# An antibody against 3-aminobutyryl-CoA ammonia lyase

An arginine projects from a strand of 3-aminobutyryl-CoA ammonia lyase from Candidatus Fermentithermobacillaceae, and both chains of an antibody Fv close around it. All structures and outcomes here are computed, with each change judged from a predicted interface rather than measured.

The target: MDVTYGGGIVAGGTVVKWFGDLATELCIRYDGDEGLLAAYDLMEFKQPVHAGDYLEFTGRITGVGNRSRRIEMECHKVIVPDPDRGPTAAKVLPEPVLVARASGTVVAPKPKA

The starting antibody: VH: QVQLVQSGSELKKPGASVKVSCKASEYAFRRYYMNWVKQAPGQGFEWMGWIKITNGEPTYAQGFTGRFVFSLDTSVSTAYLQISSLKAEDTATYYCANDHALAPAYWGQGTTVTVSS VL: DVVMTQTPPSLPVNPGEPASISCRSSQSLYIRISGNSLHWYLQKPGQSPQLLIYKASKRASGVPDRFSGSGSGTDFTLKISWVEAEDVGVYFCSQTLIVPDTFGGGTKLEIK

Computed backbone of the complex, before any changes:
């Protein structure tokens, strides 16, 4: 469920939640464990996200330590509403637009001895 | 527009050094990683690592942690790969590449380094 | 490291015929939220690699619609619905889900 502010802008906290979900899934699939998201060292909002925008998320594991997983994530806007053509009209952008990115660390389960 | 233009090919003797440049358009230099990829003659690709454009922090793949140095000169939007103590096995074409959706998408034209005695 | 196994290593085809190239990963590349971090490249003779397909099925800008990608998890396929002379070169898959990035061994597509 999206949280919006005036002008139909999606709250930044909503995007952060989606990044949290992505980081958790990456770790479940890698470790079989959700892990604990310990910190973000980067959280950037490059463009506003509006209600009705369609988003594409991409994530990867960029570092594997003994008890840590480094995660990098991006969010691109790929479809936007086109209200001049009608209230349900939309257009696919010719190039995806980077709207947010994050880098963080998940604390991993204890490795087997 | 993402454009990456690499320096010209080099012929070197074993034990020498080489520094490959990769000049990026302003748009390309706003991306977050510059990857370096090796292609030995007649072979596939080997990811050597990357350098974060925002802070110059390199990450090297295993096998590229010794004689290989990634660097940046942000004043001229250029990334560098330096290889010291060149060996015959370093004969390859070296590519720089920027990401799209966290995948190397925009590649330089390649720089061939030939190491022979 | 994620191992990418690509088949066949060589693929002679007649012009106008379809072609199919297989890529398998040693572990799943699928994330429900983000899709599959599997990409396809073409390196034409004497050229640098060109991205054809990213995230398993998305065509890069300017890539003809005769190129398509499919698959999920560990098994992926690049298809060319009809081969043209300009399609000659070496095709590579790659994964970018887990560092280090890794590549398949390549498939050399040749005109018979």
């Amino acid at each position: 469920m999206d949280v919006t502010y005036g002008g139909g802008i999606v709250a930044g906290g909503t995007v952060v939640k989606w990044f949290g979900d992505l980081a958790t899934e990456l770790c479940i699939r890698y470790d079989g464990d959700e892990g604990l998201l310990a910190a973000y060292d980067l959280m950037e909002f490059k463009q506003p996200v509006h209600a009705g925008d369609y988003l594409e998320f991409t994530g990867r594991i960029t570092g594997v330590g003994n008890r840590s997983r480094r995660i990098e994530m991006e969010c691109h806007k790929v479809i936007v509403p086109d209200p001049d053509r009608g209230p349900t009209a939309a257009k696919v952008l010719p190039e995806p637009v980077l709207v947010a990115r994050a880098s963080g660390t998940v604390v991993a389960p204890k490795p087997k001895a | 527009q993402v454009q990456l233009v690499q320096s010209g090919s080099e012929l070197k003797k074993p034990g020498a050094s080489v520094k490959v440049s990769c000049k990026a358009s302003e748009y390309a230099f706003r991306r977050y990683y510059m990857n370096w990829v090796k292609q030995a003659p007649g072979q596939g690709f080997e990811w050597m690592g990357w350098i974060k454009i925002t802070n110059g922090e390199p990450t090297y793949a295993q096998g590229f942690t010794g004689r290989f140095v990634f660097s940046l000169d942000t004043s001229v939007s250029t990334a560098y790969l330096q290889i010291s103590s060149l060996k015959a096995e370093d004969t390859a074409t070296y590519y720089c590449a920027n990401d799209h959706a966290l995948a190397p998408a925009y590649w330089g034209q390649g720089t061939t380094v030939t190491v022979s005695s | 490291d994620v191992v990418m196994t690509q088949t066949p290593p060589s693929l002679p085809v007649n012009p106008g015929e379809p072609a199919s190239i297989s890529c398998r990963s040693s572990q799943s590349l699928y994330i429900r939220i983000s899709g599959n971090s599997l990409h396809w490249y073409l390196q034409k003779p004497g050229q640098s690699p060109q991205l054809l397909i990213y995230k398993a099925s998305k065509r890069a800008s300017g890539v003809p619609d005769r190129f398509s990608g499919s698959g999920s998890g560990t098994d992926f396929t690049l298809k060319i619905s009809w081969v043209e002379a300009e399609d000659v070169g070496v095709y590579f898959c790659s994964q970018t889900l887990i560092v280090p990035d890794t590549f398949g061994g390549g498939t050399k597509l040749e005109i018979k």

That arginine is Arg60. Numbering runs sequentially along each chain, not by an antibody scheme. Antibody residues are marked heavy or light; unmarked residues are the target's. Each candidate modifies the reference, the best design so far.

## The light loops and the helix

Light Arg32 hydrogen-bonds to Glu25 through its backbone, light Ser34 rests on Thr58, and light Ile98 touches Tyr30 and Ile61. What does light R32H/S34R/I98P do? Predicted binding is greatly reduced. No reliable pose emerges, so the cause cannot be located.

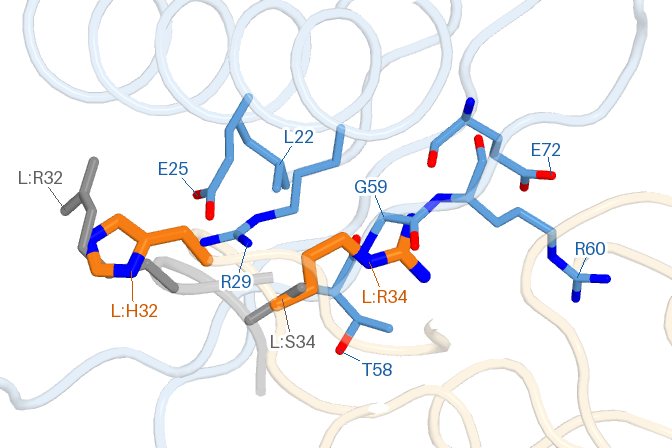
Light R32H/S34R, overlaid on the earlier pose near Glu25 and Thr58, with old side chains gray, new ones orange and target residues blue. Here and below, any dashes link polar atoms that lie close in one sampled model; the discussion ignores those that don't recur across predictions.

Heavy Trp50 lies against Arg60 and Thr62, light Ile33 against Asp21, Leu22 and Phe57, and light Lys55 hydrogen-bonds to Phe57's backbone and Thr58. How does heavy W50Q with light I33N/K55T fare? It is far less likely to bind, by the model, and has no dependable pose. Lost nonpolar surface and reach may both contribute.

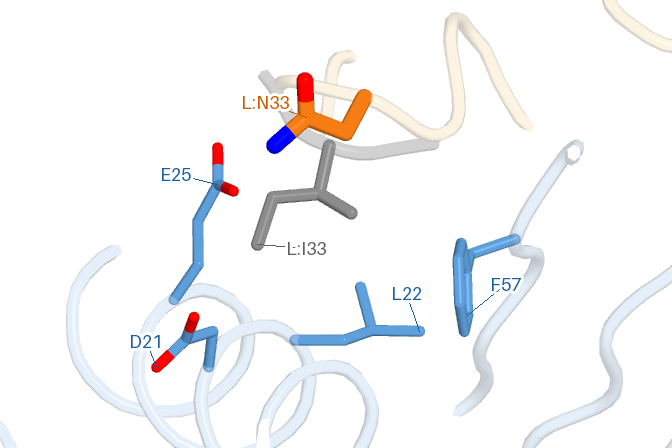
Light I33N beside Asp21, Leu22, Glu25 and Phe57.

Light Tyr30 leans on Arg29 and bonds to it through the backbone, as light Arg32 bonds to Glu25. What follows from light Y30F/R32K? Predicted binding is improved, and both changes enter the reference. The contacts stay the same and do not explain the gain.

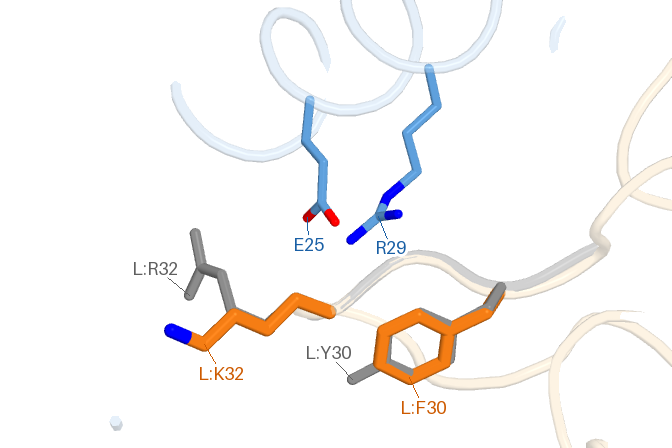
Light Y30F/R32K beside Glu25 and Arg29.

Light Lys32 holds Glu25 through its backbone, so what happens with light K32G? Predicted binding is reduced, although that bond survives. Glycine may loosen the loop, or a positive charge near Glu25 may matter.

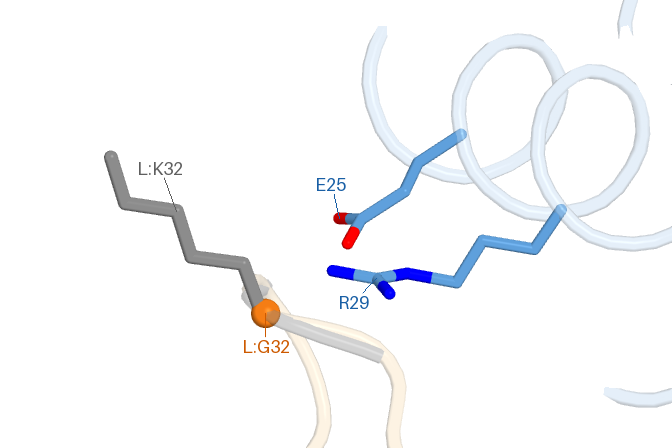
Light K32G near Glu25 and Arg29.

## Heavy CDR3 and the strands

Heavy Ala101 only grazes Thr58, Glu74 and His76. What comes of heavy A101M? This candidate is more likely to bind, by the model, and becomes the reference. Methionine reaches Glu56, His76 and Pro96, probably filling space that alanine leaves empty. Salt bridges also shift: heavy Asp99 gains Arg60, light Lys55 gains Glu56, and heavy Lys52 loses Glu72.

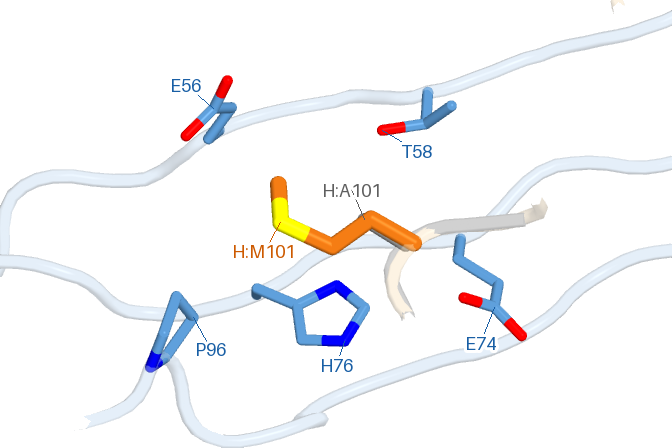
Heavy A101M among Glu56, Thr58, Glu74, His76 and Pro96.

Heavy Tyr32 now touches Leu42 and Arg101, while heavy Leu102 covers Thr58, Gly59, Arg60, Glu72 and Glu74. Does heavy Y32H/L102R help or hurt? Predicted binding falls sharply. The histidine hydrogen-bonds to Arg101 and the arginine pairs with Glu74, but the latter also sits near Arg60. Repulsion and reduced coverage are plausible causes, though neither change is tested alone.

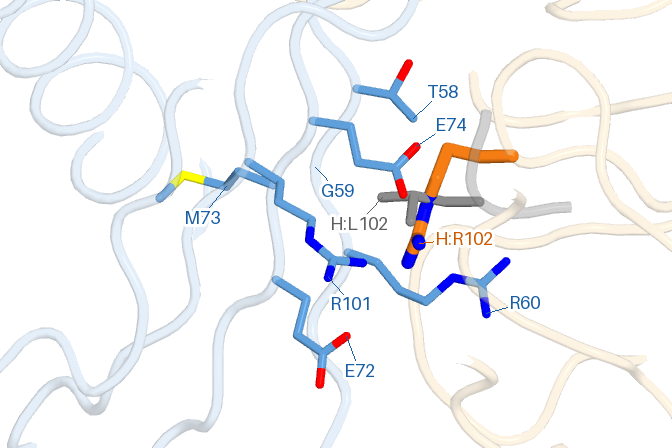
Heavy L102R among Thr58, Arg60, Glu72 and Glu74.

## Light-chain contacts between helix and strand

Light Ile33 nestles among Asp21, Leu22, Glu25 and Phe57, and light Ile98 touches Tyr30. What is the effect of light I33W/I98V? The candidate is less likely to bind, by the model. Tryptophan adds Trp18 and valine adds Ile61, but heavy Leu102 leaves Glu72 and light Lys55 loses its salt bridge. The large ring may nudge the antibody out of position.

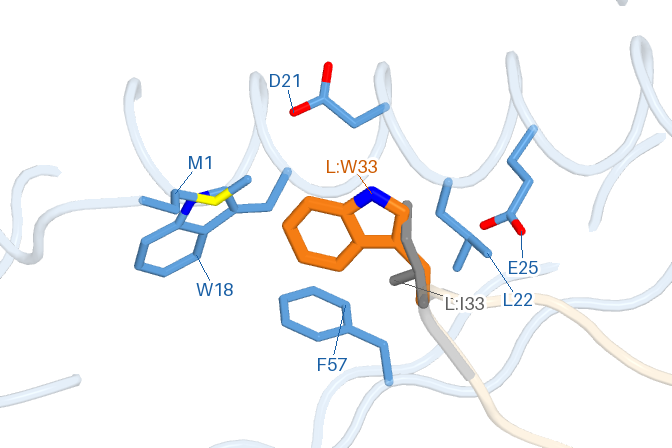
Light I33W among Trp18, Asp21, Leu22, Glu25 and Phe57.

Light Ser34 sits against Thr58, and light Leu97 pairs backbone to backbone with Ile61. Where does light S34Y/L97E lead? Predicted binding drops steeply, with no trustworthy pose. Both candidates that enlarge light Ser34 end this way, suggesting limited room, although each carries other changes.

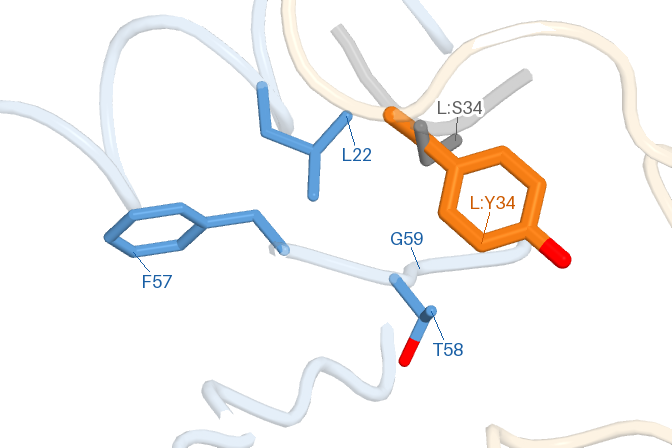
Light S34Y near Leu22, Phe57, Thr58 and Gly59.

## Around Arg60 and Arg101

Heavy Tyr32 contacts Leu42 and Arg101, heavy Leu102 lies across the strands, and light Thr96 just brushes Arg60. What about heavy Y32P/L102F with light T96S? Predicted binding is improved, and all three changes join the reference.

Proline meets Leu98 and Arg101, phenylalanine extends the coverage to Met73, and serine makes a backbone hydrogen bond with Arg60. Heavy Tyr33 gains a bond to Arg101, while heavy Trp50 and Lys52 engage Glu72. A flat ring may suit this strand surface, but the credit cannot be divided.

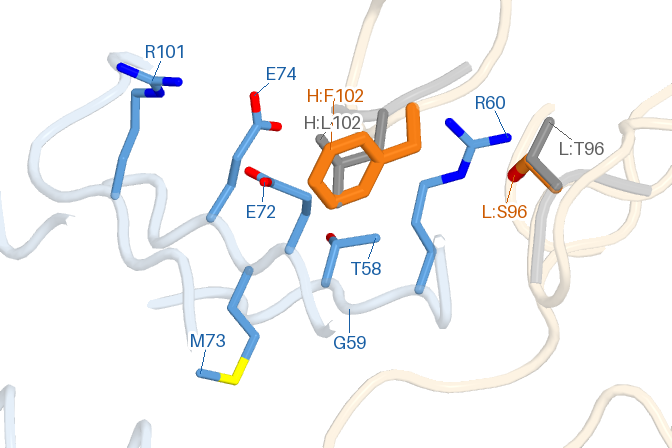
Heavy L102F and light T96S near Thr58, Arg60, Glu72, Met73 and Glu74.

Heavy Pro32 rests on Leu98 and Arg101, light Phe30 on Arg29, and light Asp101 forms a salt bridge with Arg60. How does heavy P32L with light F30R/D101E compare? Predicted binding is reduced. Glutamate keeps the bridge, but leucine misses Leu98, and the new arginine trades packing on Arg29 for a nearby like charge, a plausible penalty.

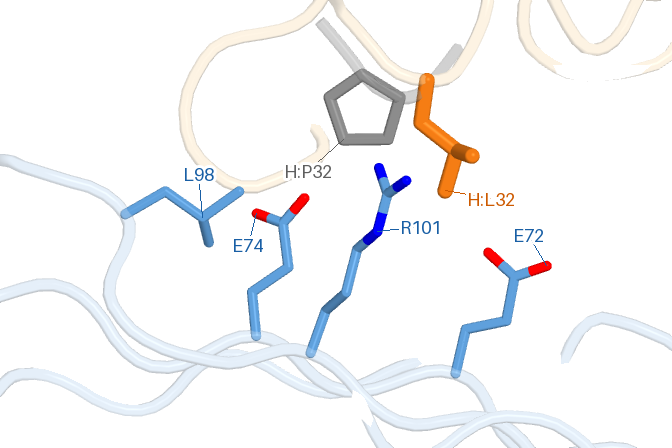
Heavy P32L near Leu98 and Arg101.

Heavy Thr59 scarcely reaches Thr62, heavy Met101 contacts Glu56, Thr58, His76 and Pro96, and light Leu97 bonds to Ile61's backbone. What results from heavy T59S/M101R with light L97F? By the model, it is less likely to bind. Serine makes no lasting contact, arginine bridges to Glu56, and phenylalanine adds packing on Leu26, Arg29, Tyr30 and Ile61. These gains may be outweighed by heavy-chain losses at Glu72, Leu98 and Arg101.

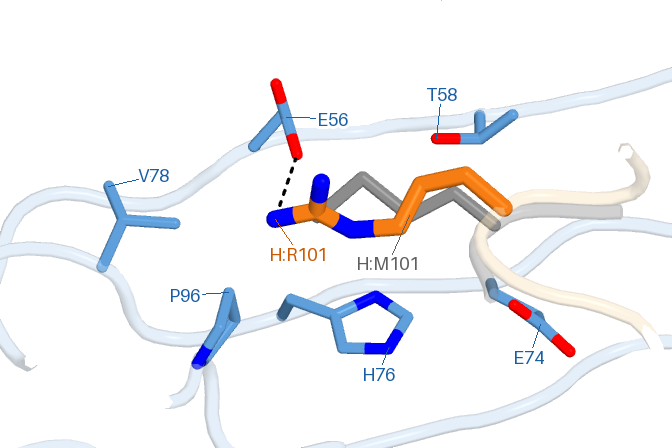
Heavy M101R among Glu56, Thr58, His76 and Pro96.

Heavy Tyr27 has no lasting contact, heavy Met101 lies between Glu56 and Pro96, and light Lys55 engages Glu56, Phe57 and Thr58. How about heavy Y27P/M101K with light K55R? Predicted binding is greatly reduced. Proline stays clear of the target, and lysine bridges to Glu56 but leaves Thr58. Arginine retains only its packing on Thr58, suggesting that its broad tip cannot reproduce light Lys55's polar bonds.

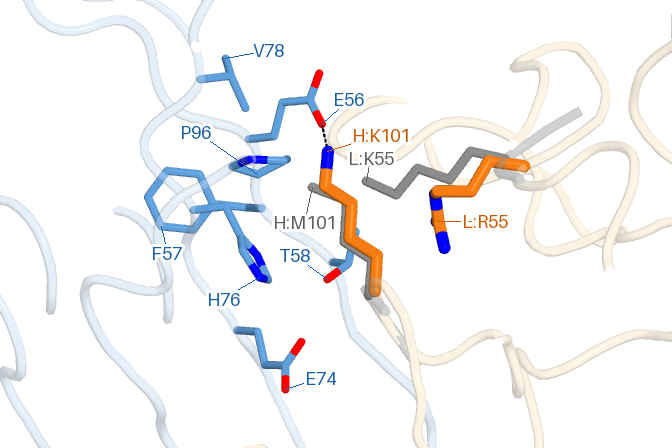
Heavy M101K and light K55R near Glu56, Phe57, Thr58 and His76.

Heavy Tyr33 hydrogen-bonds to Glu72 and Arg101, and light Ser96 to Arg60 through the backbone. What does heavy Y33N with light S96Q bring? Predicted binding declines. Both new residues only skim the target, and heavy Pro32 loses its packing. Asparagine is probably too short to stand in for tyrosine.

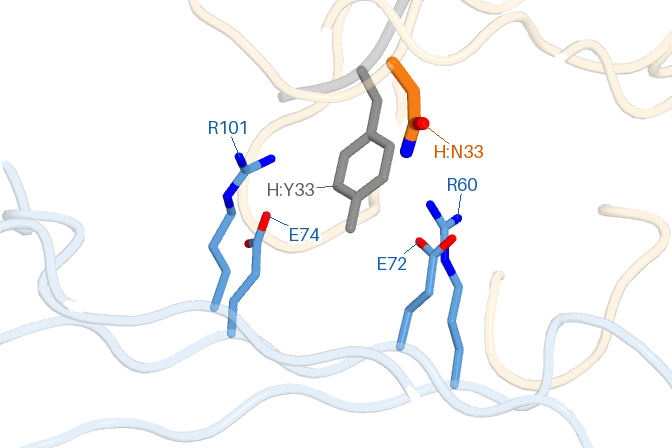
Heavy Y33N near Arg60, Glu72 and Arg101.

Heavy Phe102 spans the strands from Thr58 to Glu74, and light Ser96 bonds to Arg60. How does the model rate heavy F102H with light S96E? It is much less likely to bind. Glutamate gains a salt bridge to Arg60, but histidine hardly meets the target, and heavy Pro32 and Tyr33 let go of Arg101. The new charge pairing apparently cannot replace the lost packing.

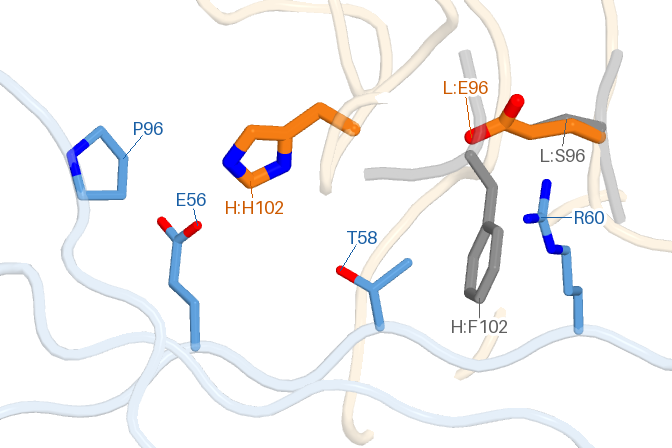
Heavy F102H and light S96E near Glu56, Thr58, Arg60 and Pro96, with the old binder overlaid on the new pose.

Heavy Arg31 has no persistent contact, while heavy Pro32 touches Leu98 and Arg101. What happens with heavy R31Q/P32I? Predicted binding is essentially unchanged, and the reference stays. Glutamine makes no steady contact either, and isoleucine keeps Arg101 but not Leu98. Heavy Tyr33's bond to Arg101 and heavy Trp50's packing on Glu72 also go, while heavy Asp99 bridges to Arg60. Those lost contacts therefore seem dispensable here, which cautions against blaming them alone for earlier declines.

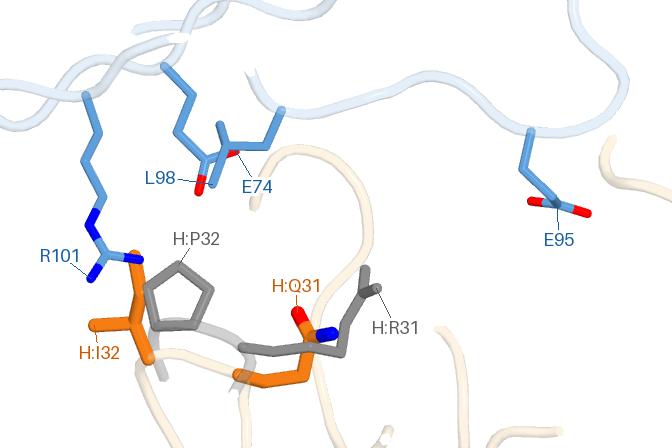
Heavy R31Q/P32I near Glu74, Glu95, Leu98 and Arg101.

## What this target wants

The best design carries heavy Y32P/A101M/L102F and light Y30F/R32K/T96S. It has a confidently predicted interface and is far more likely to bind than the start, by the model.

Its sequence: VH: QVQLVQSGSELKKPGASVKVSCKASEYAFRRPYMNWVKQAPGQGFEWMGWIKITNGEPTYAQGFTGRFVFSLDTSVSTAYLQISSLKAEDTATYYCANDHMFAPAYWGQGTTVTVSS VL: DVVMTQTPPSLPVNPGEPASISCRSSQSLFIKISGNSLHWYLQKPGQSPQLLIYKASKRASGVPDRFSGSGSGTDFTLKISWVEAEDVGVYFCSQSLIVPDTFGGGTKLEIK

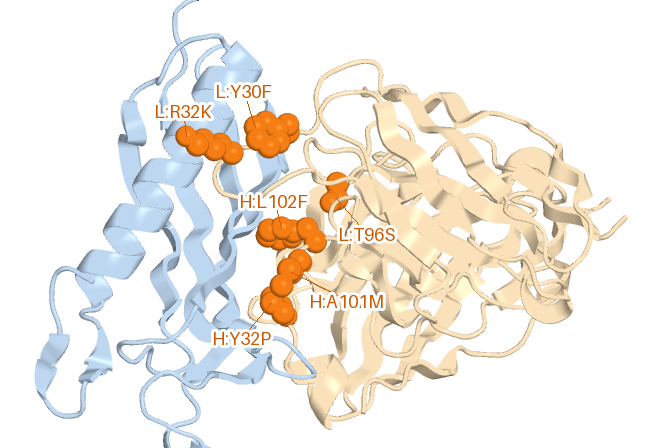
The final complex, with the target pale blue, the antibody pale orange and changed side chains as orange spheres.

The predictions favor nonpolar cover on the strands: methionine at heavy 101, the clearest single gain, and phenylalanine at heavy 102. Around these, they favor heavy Tyr33 and Trp50 at Glu72, light Asp101 opposite Arg60, and light Lys55 at Glu56 and Thr58. Along the helix, they favor an aromatic ring at light 30, lysine over glycine at light 32, and isoleucine at light 33. Backbone bonds from light 97 and 99 hold Ile61, while heavy 32 appears to accept either proline or isoleucine.

Most evidence on what to avoid comes from combined changes. It points against bulk at light 34, longer side chains at light 96, positive charges beside Arg29 or Arg60, and trading the nonpolar packing of heavy CDR3 for a salt bridge.